Mutational analysis of a nanobody designed against a Bacillota tetratricopeptide repeat protein

The starting design is a nanobody (VHH) with no reliably predicted position on its target, a tetratricopeptide repeat protein from Bacillota. All structures and binding changes described here are computed from modelled interfaces rather than measured.

Target sequence: MELFSKKKNEEVAIDELTLQIKAKLDELAEKGSQLEEEEQYEEAIQVWKEALSLIPEPQQFYSETMWFLAAIGDIYFQKRQYEKAHECFDKARGNLSGEGYGNPFVMLRLGECCLEIGDEKNATEYLLRAYMFEGKEIFEPDEDGNDDGKKYFDYLRTHVENIE

Starting design: QGQLVESGGGLVQPGGSLRLSCADAGDVSSHDEKAWYRQAPGKERELVARIAYDGITGYADFVKGRFTISRDNAKSTLYLQMNSLKPEDTAMYYCARRSYRKIAYIYWGQGTRVTVSA

A model of the two together, with the target as the first chain:
């Protein structure tokens, strides 16, 4: 089967199916976020795992995979389950041949997880990337006062020159 | 919701064009994904078009080349150029943003109404 010659007709059908899946994924993303807001953390994880199951293989070729891995990983991170969070964010990092390297939040969380599990080389690399994208502000609390990253910013300043 | 404000909707004849704009004063990062959705009376909200932070776009099948999504990150503005409008395109159109920090969370605008009628 010639992949490219069939893709014109299958691209129309694939695009429609992909957008139908996208709509369902958006619905599940919103449902999981509502559950998270209600502090129903395990239920949110289950909903986002359901969303992951709808993404076609190879899943790493879709940005949506990174979204749900980061969402699940962030729950683990907030619960201080750093090894589980690290697994989620490390997989998100490798998405789309490195899309996660371009995402400031994935870099931040992966670096923080790396530091907590004792991987200082990678912690420094990923925290530096997050800083290069968004500066000091990515380490500051969010608008709800959560996620104070002073510990991690101080770590970065002591290990990398010219960090303000 | 938040700081997304749509504009550019209105009444237009079949075959006409409209350009929707979405100002996003809360967007301090070019890493967010942005999209247009629409909802006709009595129907579920549906994706119209999306644009990822890396510029990759996607369109619903019903668009059939008639709409073009674009973004101007310097102005924090999202656009939807709508050509060859049909009565079936009549709906409330919503701007949406997926934050890079709360990746599973979607911020919604208030919507702008598009009516395509003879």

Residues are numbered sequentially along each chain, not by an antibody scheme. Each round mutates the incumbent, the best design so far, mostly in its three binding loops, CDR1, CDR2 and CDR3.

Round 1. S29G/R50G decreases predicted affinity. The binder loses a hydroxyl in CDR1 and a long, positively charged side chain in CDR2. Glycine may also loosen the backbone, but neither design has a dependable pose, so no particular contact can be blamed. The starting design remains the incumbent.

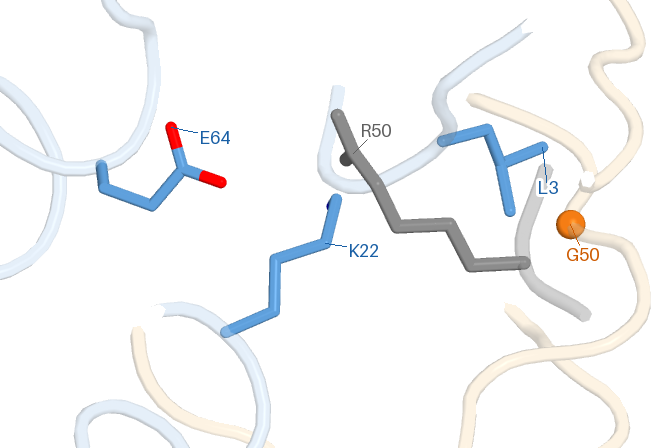
R50G is shown with target Leu3, Lys22 and Glu64, with the old side chain gray, the new one orange and target residues blue. The close-ups each come from a single predicted structure, whose polar contacts are dashed; a bond that most other predictions lack is treated as absent in the text.

Round 2. Y100F/A104I leaves predicted binding essentially unchanged. Both mutations make CDR3 more hydrophobic, one by removing a ring hydroxyl and the other by enlarging a methyl group into a branched chain. The binder's placement stays uncertain, and the pair is not kept.

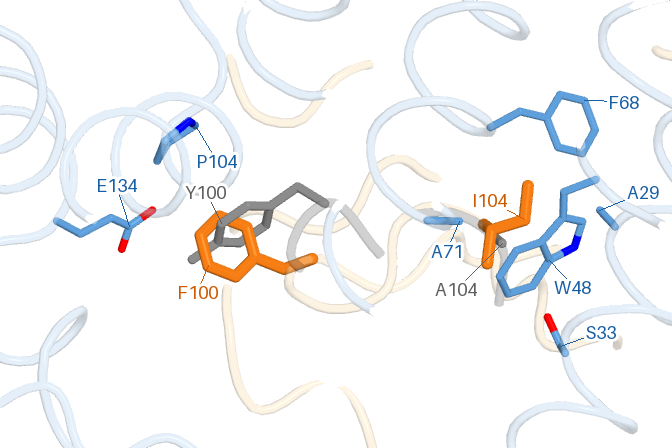
Y100F/A104I is shown with target residues including Trp48, Phe68, Pro104 and Glu134.

Round 3. With H31F, predicted affinity is about the same. A polar imidazole in CDR1 becomes a phenyl ring that has no hydrogen-bonding groups. This alone does not settle the nanobody on the target, and His31 stays.

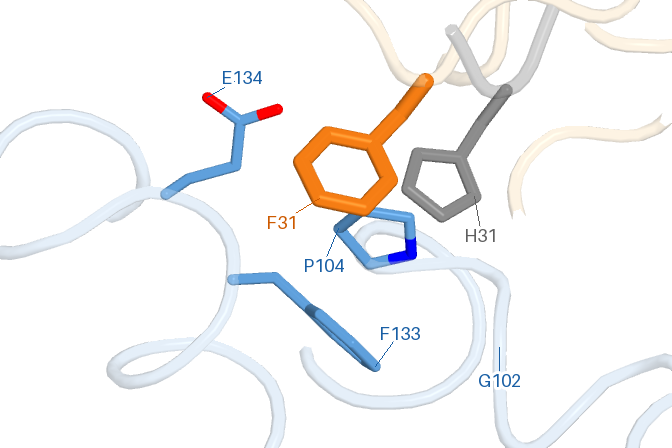
H31F is shown with target Gly102, Pro104, Phe133 and Glu134.

Round 4. Y59F makes no appreciable difference to predicted binding. This CDR2 position keeps its ring and loses its hydroxyl, whose role cannot be judged while the pose is unresolved. The incumbent retains Tyr59.

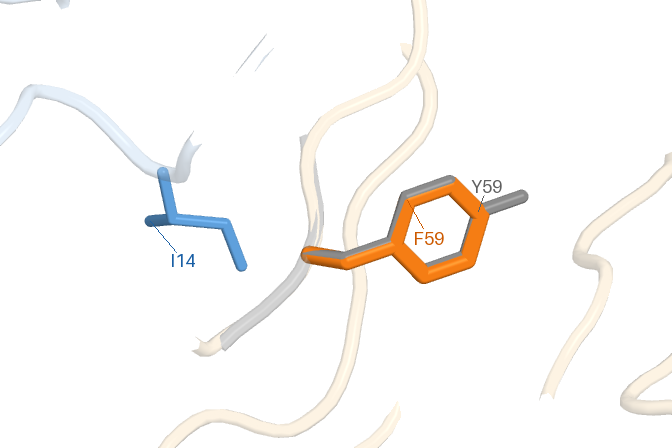
Y59F is shown with target Ile14, the old binder superimposed on the new pose.

Round 5. Y100K/A104K is predicted to weaken binding. Flexible, positively charged lysines replace an aromatic and a small nonpolar residue in CDR3. The loop may need nonpolar surface here, although there are no trustworthy contacts to confirm this. Both mutations are dropped.

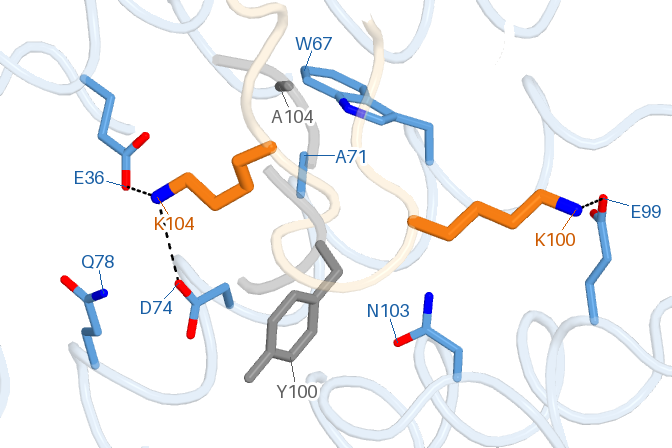
Y100K/A104K is shown with target residues including Glu36, Trp67, Asp74 and Glu99.

Round 6. Predicted binding is weaker with E33M/R101F. Hydrophobic side chains replace an acid in CDR1 and a base in CDR2's neighbouring loop, CDR3. The complex remains poorly defined, the two effects cannot be separated, and the incumbent stands.

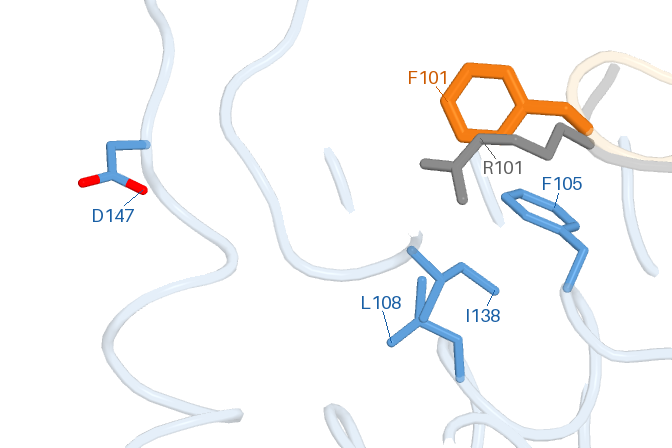
R101F is shown with target Phe105, Leu108, Ile138 and Asp147.

Round 7. Y53S/R101W reduces predicted binding. CDR2 loses an aromatic ring while CDR3 gains a bulky one, again without a reliable pose. Together with round 6, this suggests that binder position 101 prefers arginine to an aromatic residue, though the accompanying mutations could explain either loss. The pair is discarded.

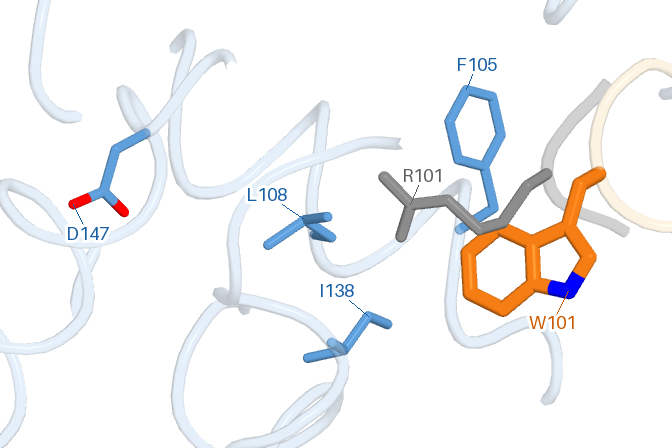
R101W is shown with target Phe105, Leu108, Ile138 and Asp147.

Round 8. With I103W/Y107D, predicted affinity decreases. In CDR3, a large indole replaces a branched aliphatic chain, and a short acid replaces a tyrosine. Excess bulk or added charge could be responsible, but the uncertain placement leaves the cause open. Neither mutation is retained.

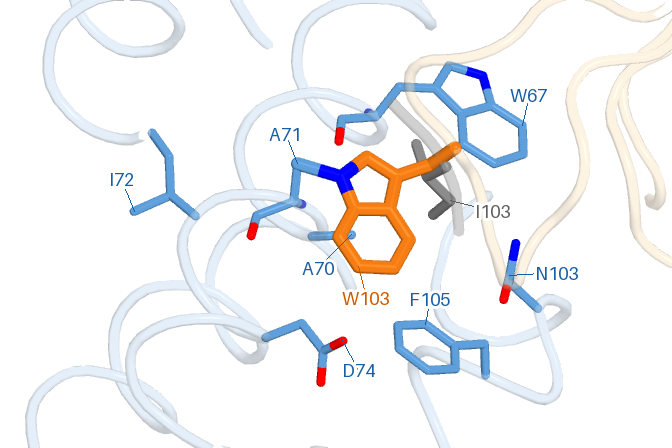
I103W is shown with target residues including Trp67, Ala70, Asp74 and Phe105.

Round 9. Predicted binding is effectively unchanged by G58S/Y105F. The mutations add a small polar side chain in CDR2 and remove a hydroxyl in CDR3. No clear binding mode emerges, and the incumbent is kept.

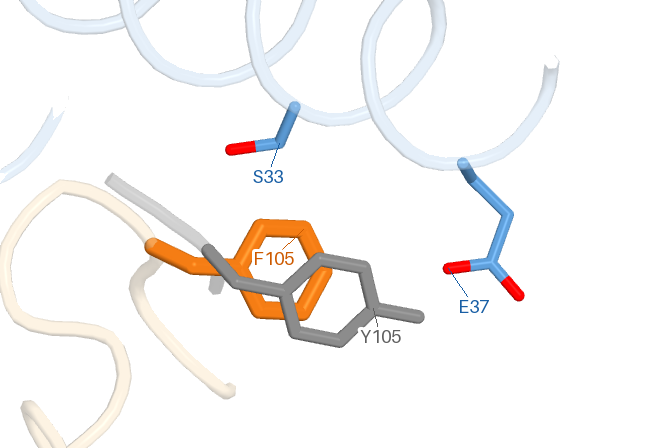
Y105F is shown with target Ser33 and Glu37.

Round 10. The modelled interface deteriorates with Y53W/S99D. The CDR2 aromatic grows and CDR3 acquires a negative charge. That charge might be unwelcome on a target rich in acidic residues, but no dependable contacts support the idea. The mutations are set aside.

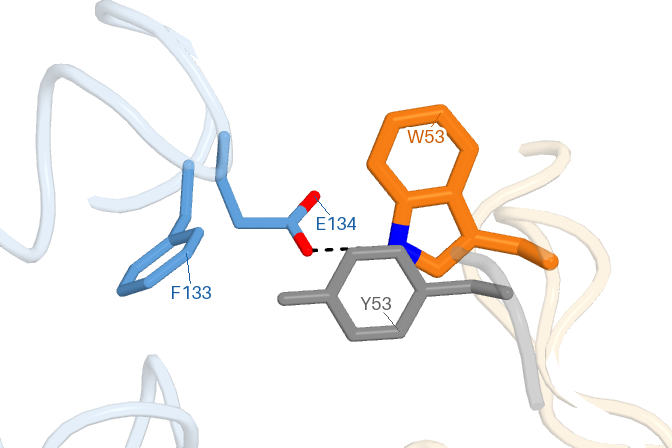
Y53W is shown with target Phe133 and Glu134, the old binder superimposed on the new pose.

Round 11. Y53R/R98L lowers predicted affinity. CDR2 trades a ring for a positive charge, while CDR3 trades a positive charge for an aliphatic chain. With the pose still undetermined, contacts offer no explanation, and the starting design remains the incumbent.

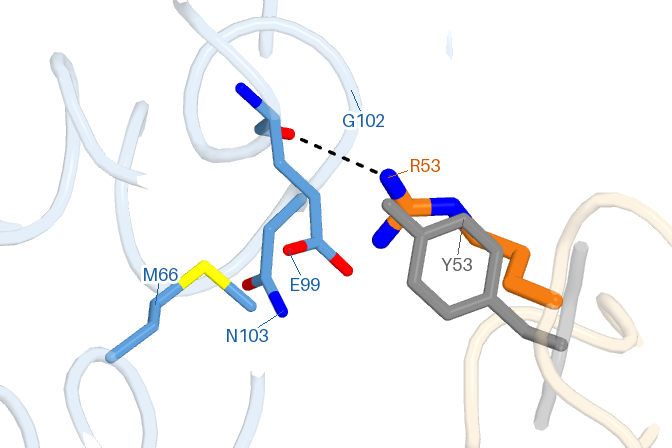
Y53R is shown with target Met66, Glu99, Gly102 and Asn103.

Round 12. I103L greatly increases predicted affinity. The previously unplaced nanobody now adopts a defined pose, with Leu103 of CDR3 resting against Met66 and Trp67 on a target helix. Leucine matches isoleucine in size but branches one carbon farther from the backbone, so the gain probably reflects a better fit to this hydrophobic patch or a more suitable loop conformation. The I103L design becomes the incumbent.

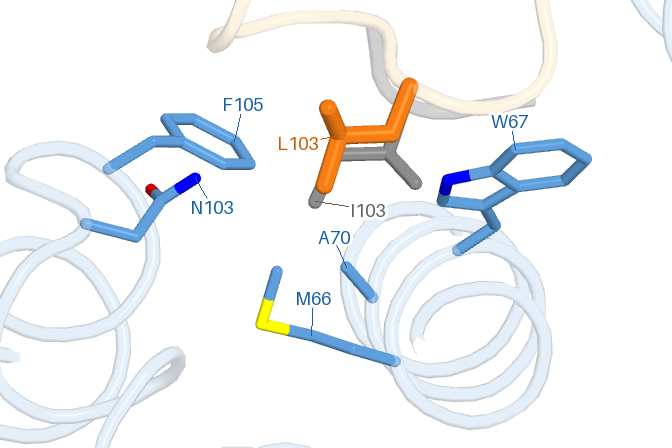
I103L is shown with target Met66, Trp67, Ala70, Asn103 and Phe105.

Round 13. The modelled interface improves with A52R/Y53F. In CDR2, Ala52 has no persistent partner, whereas Arg52 lies against target Glu99, whose charge it complements. Binder Tyr53 contacts target Gly102, while Phe53 also reaches Met66, Glu99 and Asn103, perhaps because the ring seats more closely without its hydroxyl. Elsewhere, binder Arg50 loses a salt bridge to target Glu64, and binder Glu33 comes near the like-charged target Glu99. The new packing appears to outweigh these costs, although neither mutation can be credited alone. Both are carried forward.

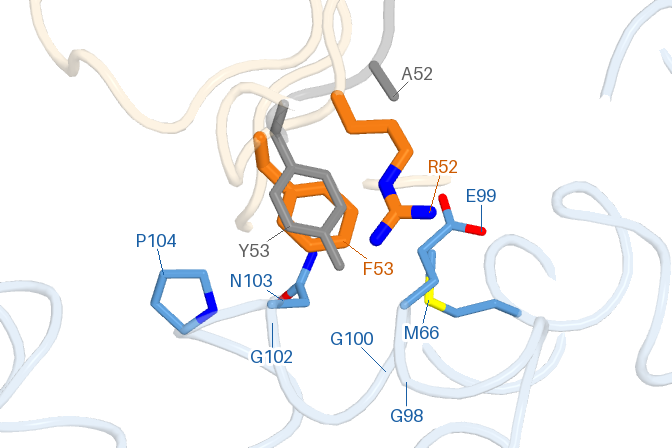
A52R/Y53F is shown with target residues including Met66, Glu99, Gly102 and Asn103.

Round 14. F53W/G58S leaves predicted affinity about level. The pose shifts, and Trp53 in CDR2 keeps target Gly102 but loses the contacts that Phe53 makes with Met66, Glu99 and Asn103. Binder Gly58 grazes target Phe4, whereas Ser58 has no consistent partner. The contacts do not explain why these losses cost so little. The incumbent keeps Phe53 and Gly58.

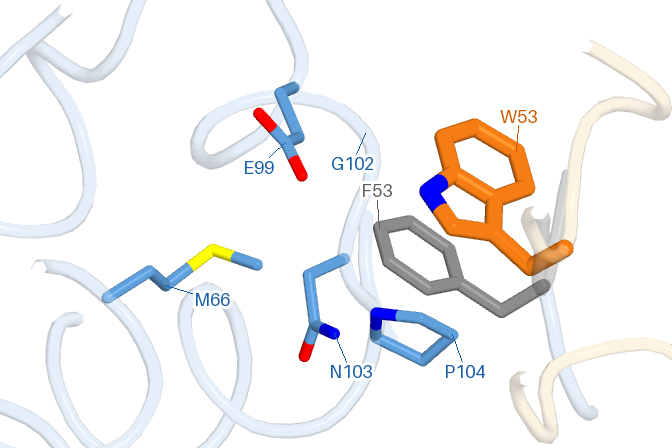
F53W is shown with target Met66, Glu99, Gly102, Asn103 and Pro104.

Round 15. K34T/Y105V is predicted to strengthen binding. Position 34 in CDR1 makes no lasting target contact as either lysine or threonine. In CDR3, Tyr105 lies against target Ser33 and Glu37 and hydrogen-bonds to Glu36 and the Ser33 backbone, whereas Val105 only brushes Ser33. These contacts do not account for the gain. The smaller, β-branched residues may help the loops settle, but their effects are not separated. Both mutations are kept.

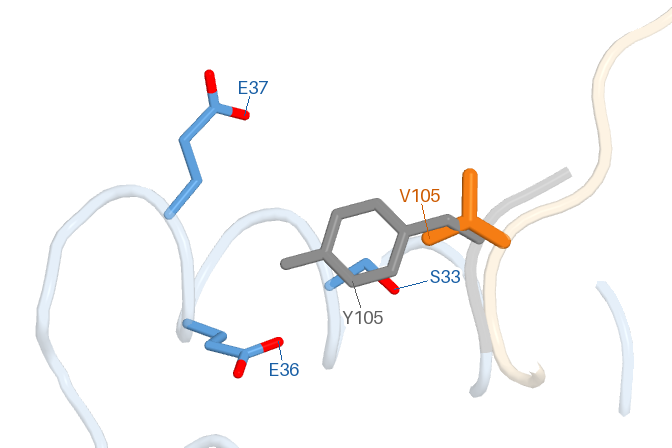
Y105V is shown with target Ser33, Glu36 and Glu37.

The best design overall comes from round 15 and carries K34T/A52R/Y53F/I103L/Y105V. Its predicted binding is far stronger than that of the starting design, and its interface is modelled with moderate confidence.

Final design: QGQLVESGGGLVQPGGSLRLSCADAGDVSSHDETAWYRQAPGKERELVARIRFDGITGYADFVKGRFTISRDNAKSTLYLQMNSLKPEDTAMYYCARRSYRKLAVIYWGQGTRVTVSA

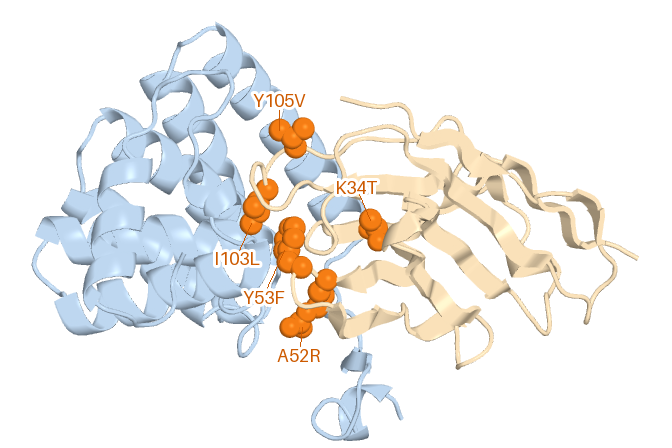
The final complex is shown with the target pale blue, the binder pale orange and side chains that differ from the start as orange spheres.

The predictions favor, above all, a well-shaped aliphatic side chain at binder position 103. Leucine there meets target Met66, Trp67 and Ala70, and it provides the only gain traced to a single mutation. The rest of CDR3 extends this surface: the small Ala104 sits against target Trp48, Arg98 against Trp67, and the aromatic Tyr100 against Pro104, Phe105, Glu134 and Ile138. Binder Arg101 lies along target Phe105 and hydrogen-bonds to the Ile138 backbone.

In CDR2, the predictions favor an aromatic ring at position 53, beside target Met66 and Asn103, and positive charge around target Glu99, which forms a salt bridge with binder Arg50 and touches Arg52. Binder Thr57 and Tyr59 pair with target Val12 and Ile14 through backbone hydrogen bonds. In CDR1, the polar Ser29 and His31 hydrogen-bond to target Glu134. The smaller threonine and valine are jointly preferred at binder positions 34 and 105, despite making little or no contact.

The changes to avoid are less certain, since each is tested as part of a pair in the unplaced starting design. The predictions disfavor glycines at binder positions 29 and 50, lysines at 100 and 104, and the pairs that introduce leucine at 98, aspartate at 99, an aromatic at 101 or tryptophan at 103. More negative charge near target Glu99 or Glu16 is also expected to be unfavorable, because binder Glu33 and Asp61, respectively, already lie close to them.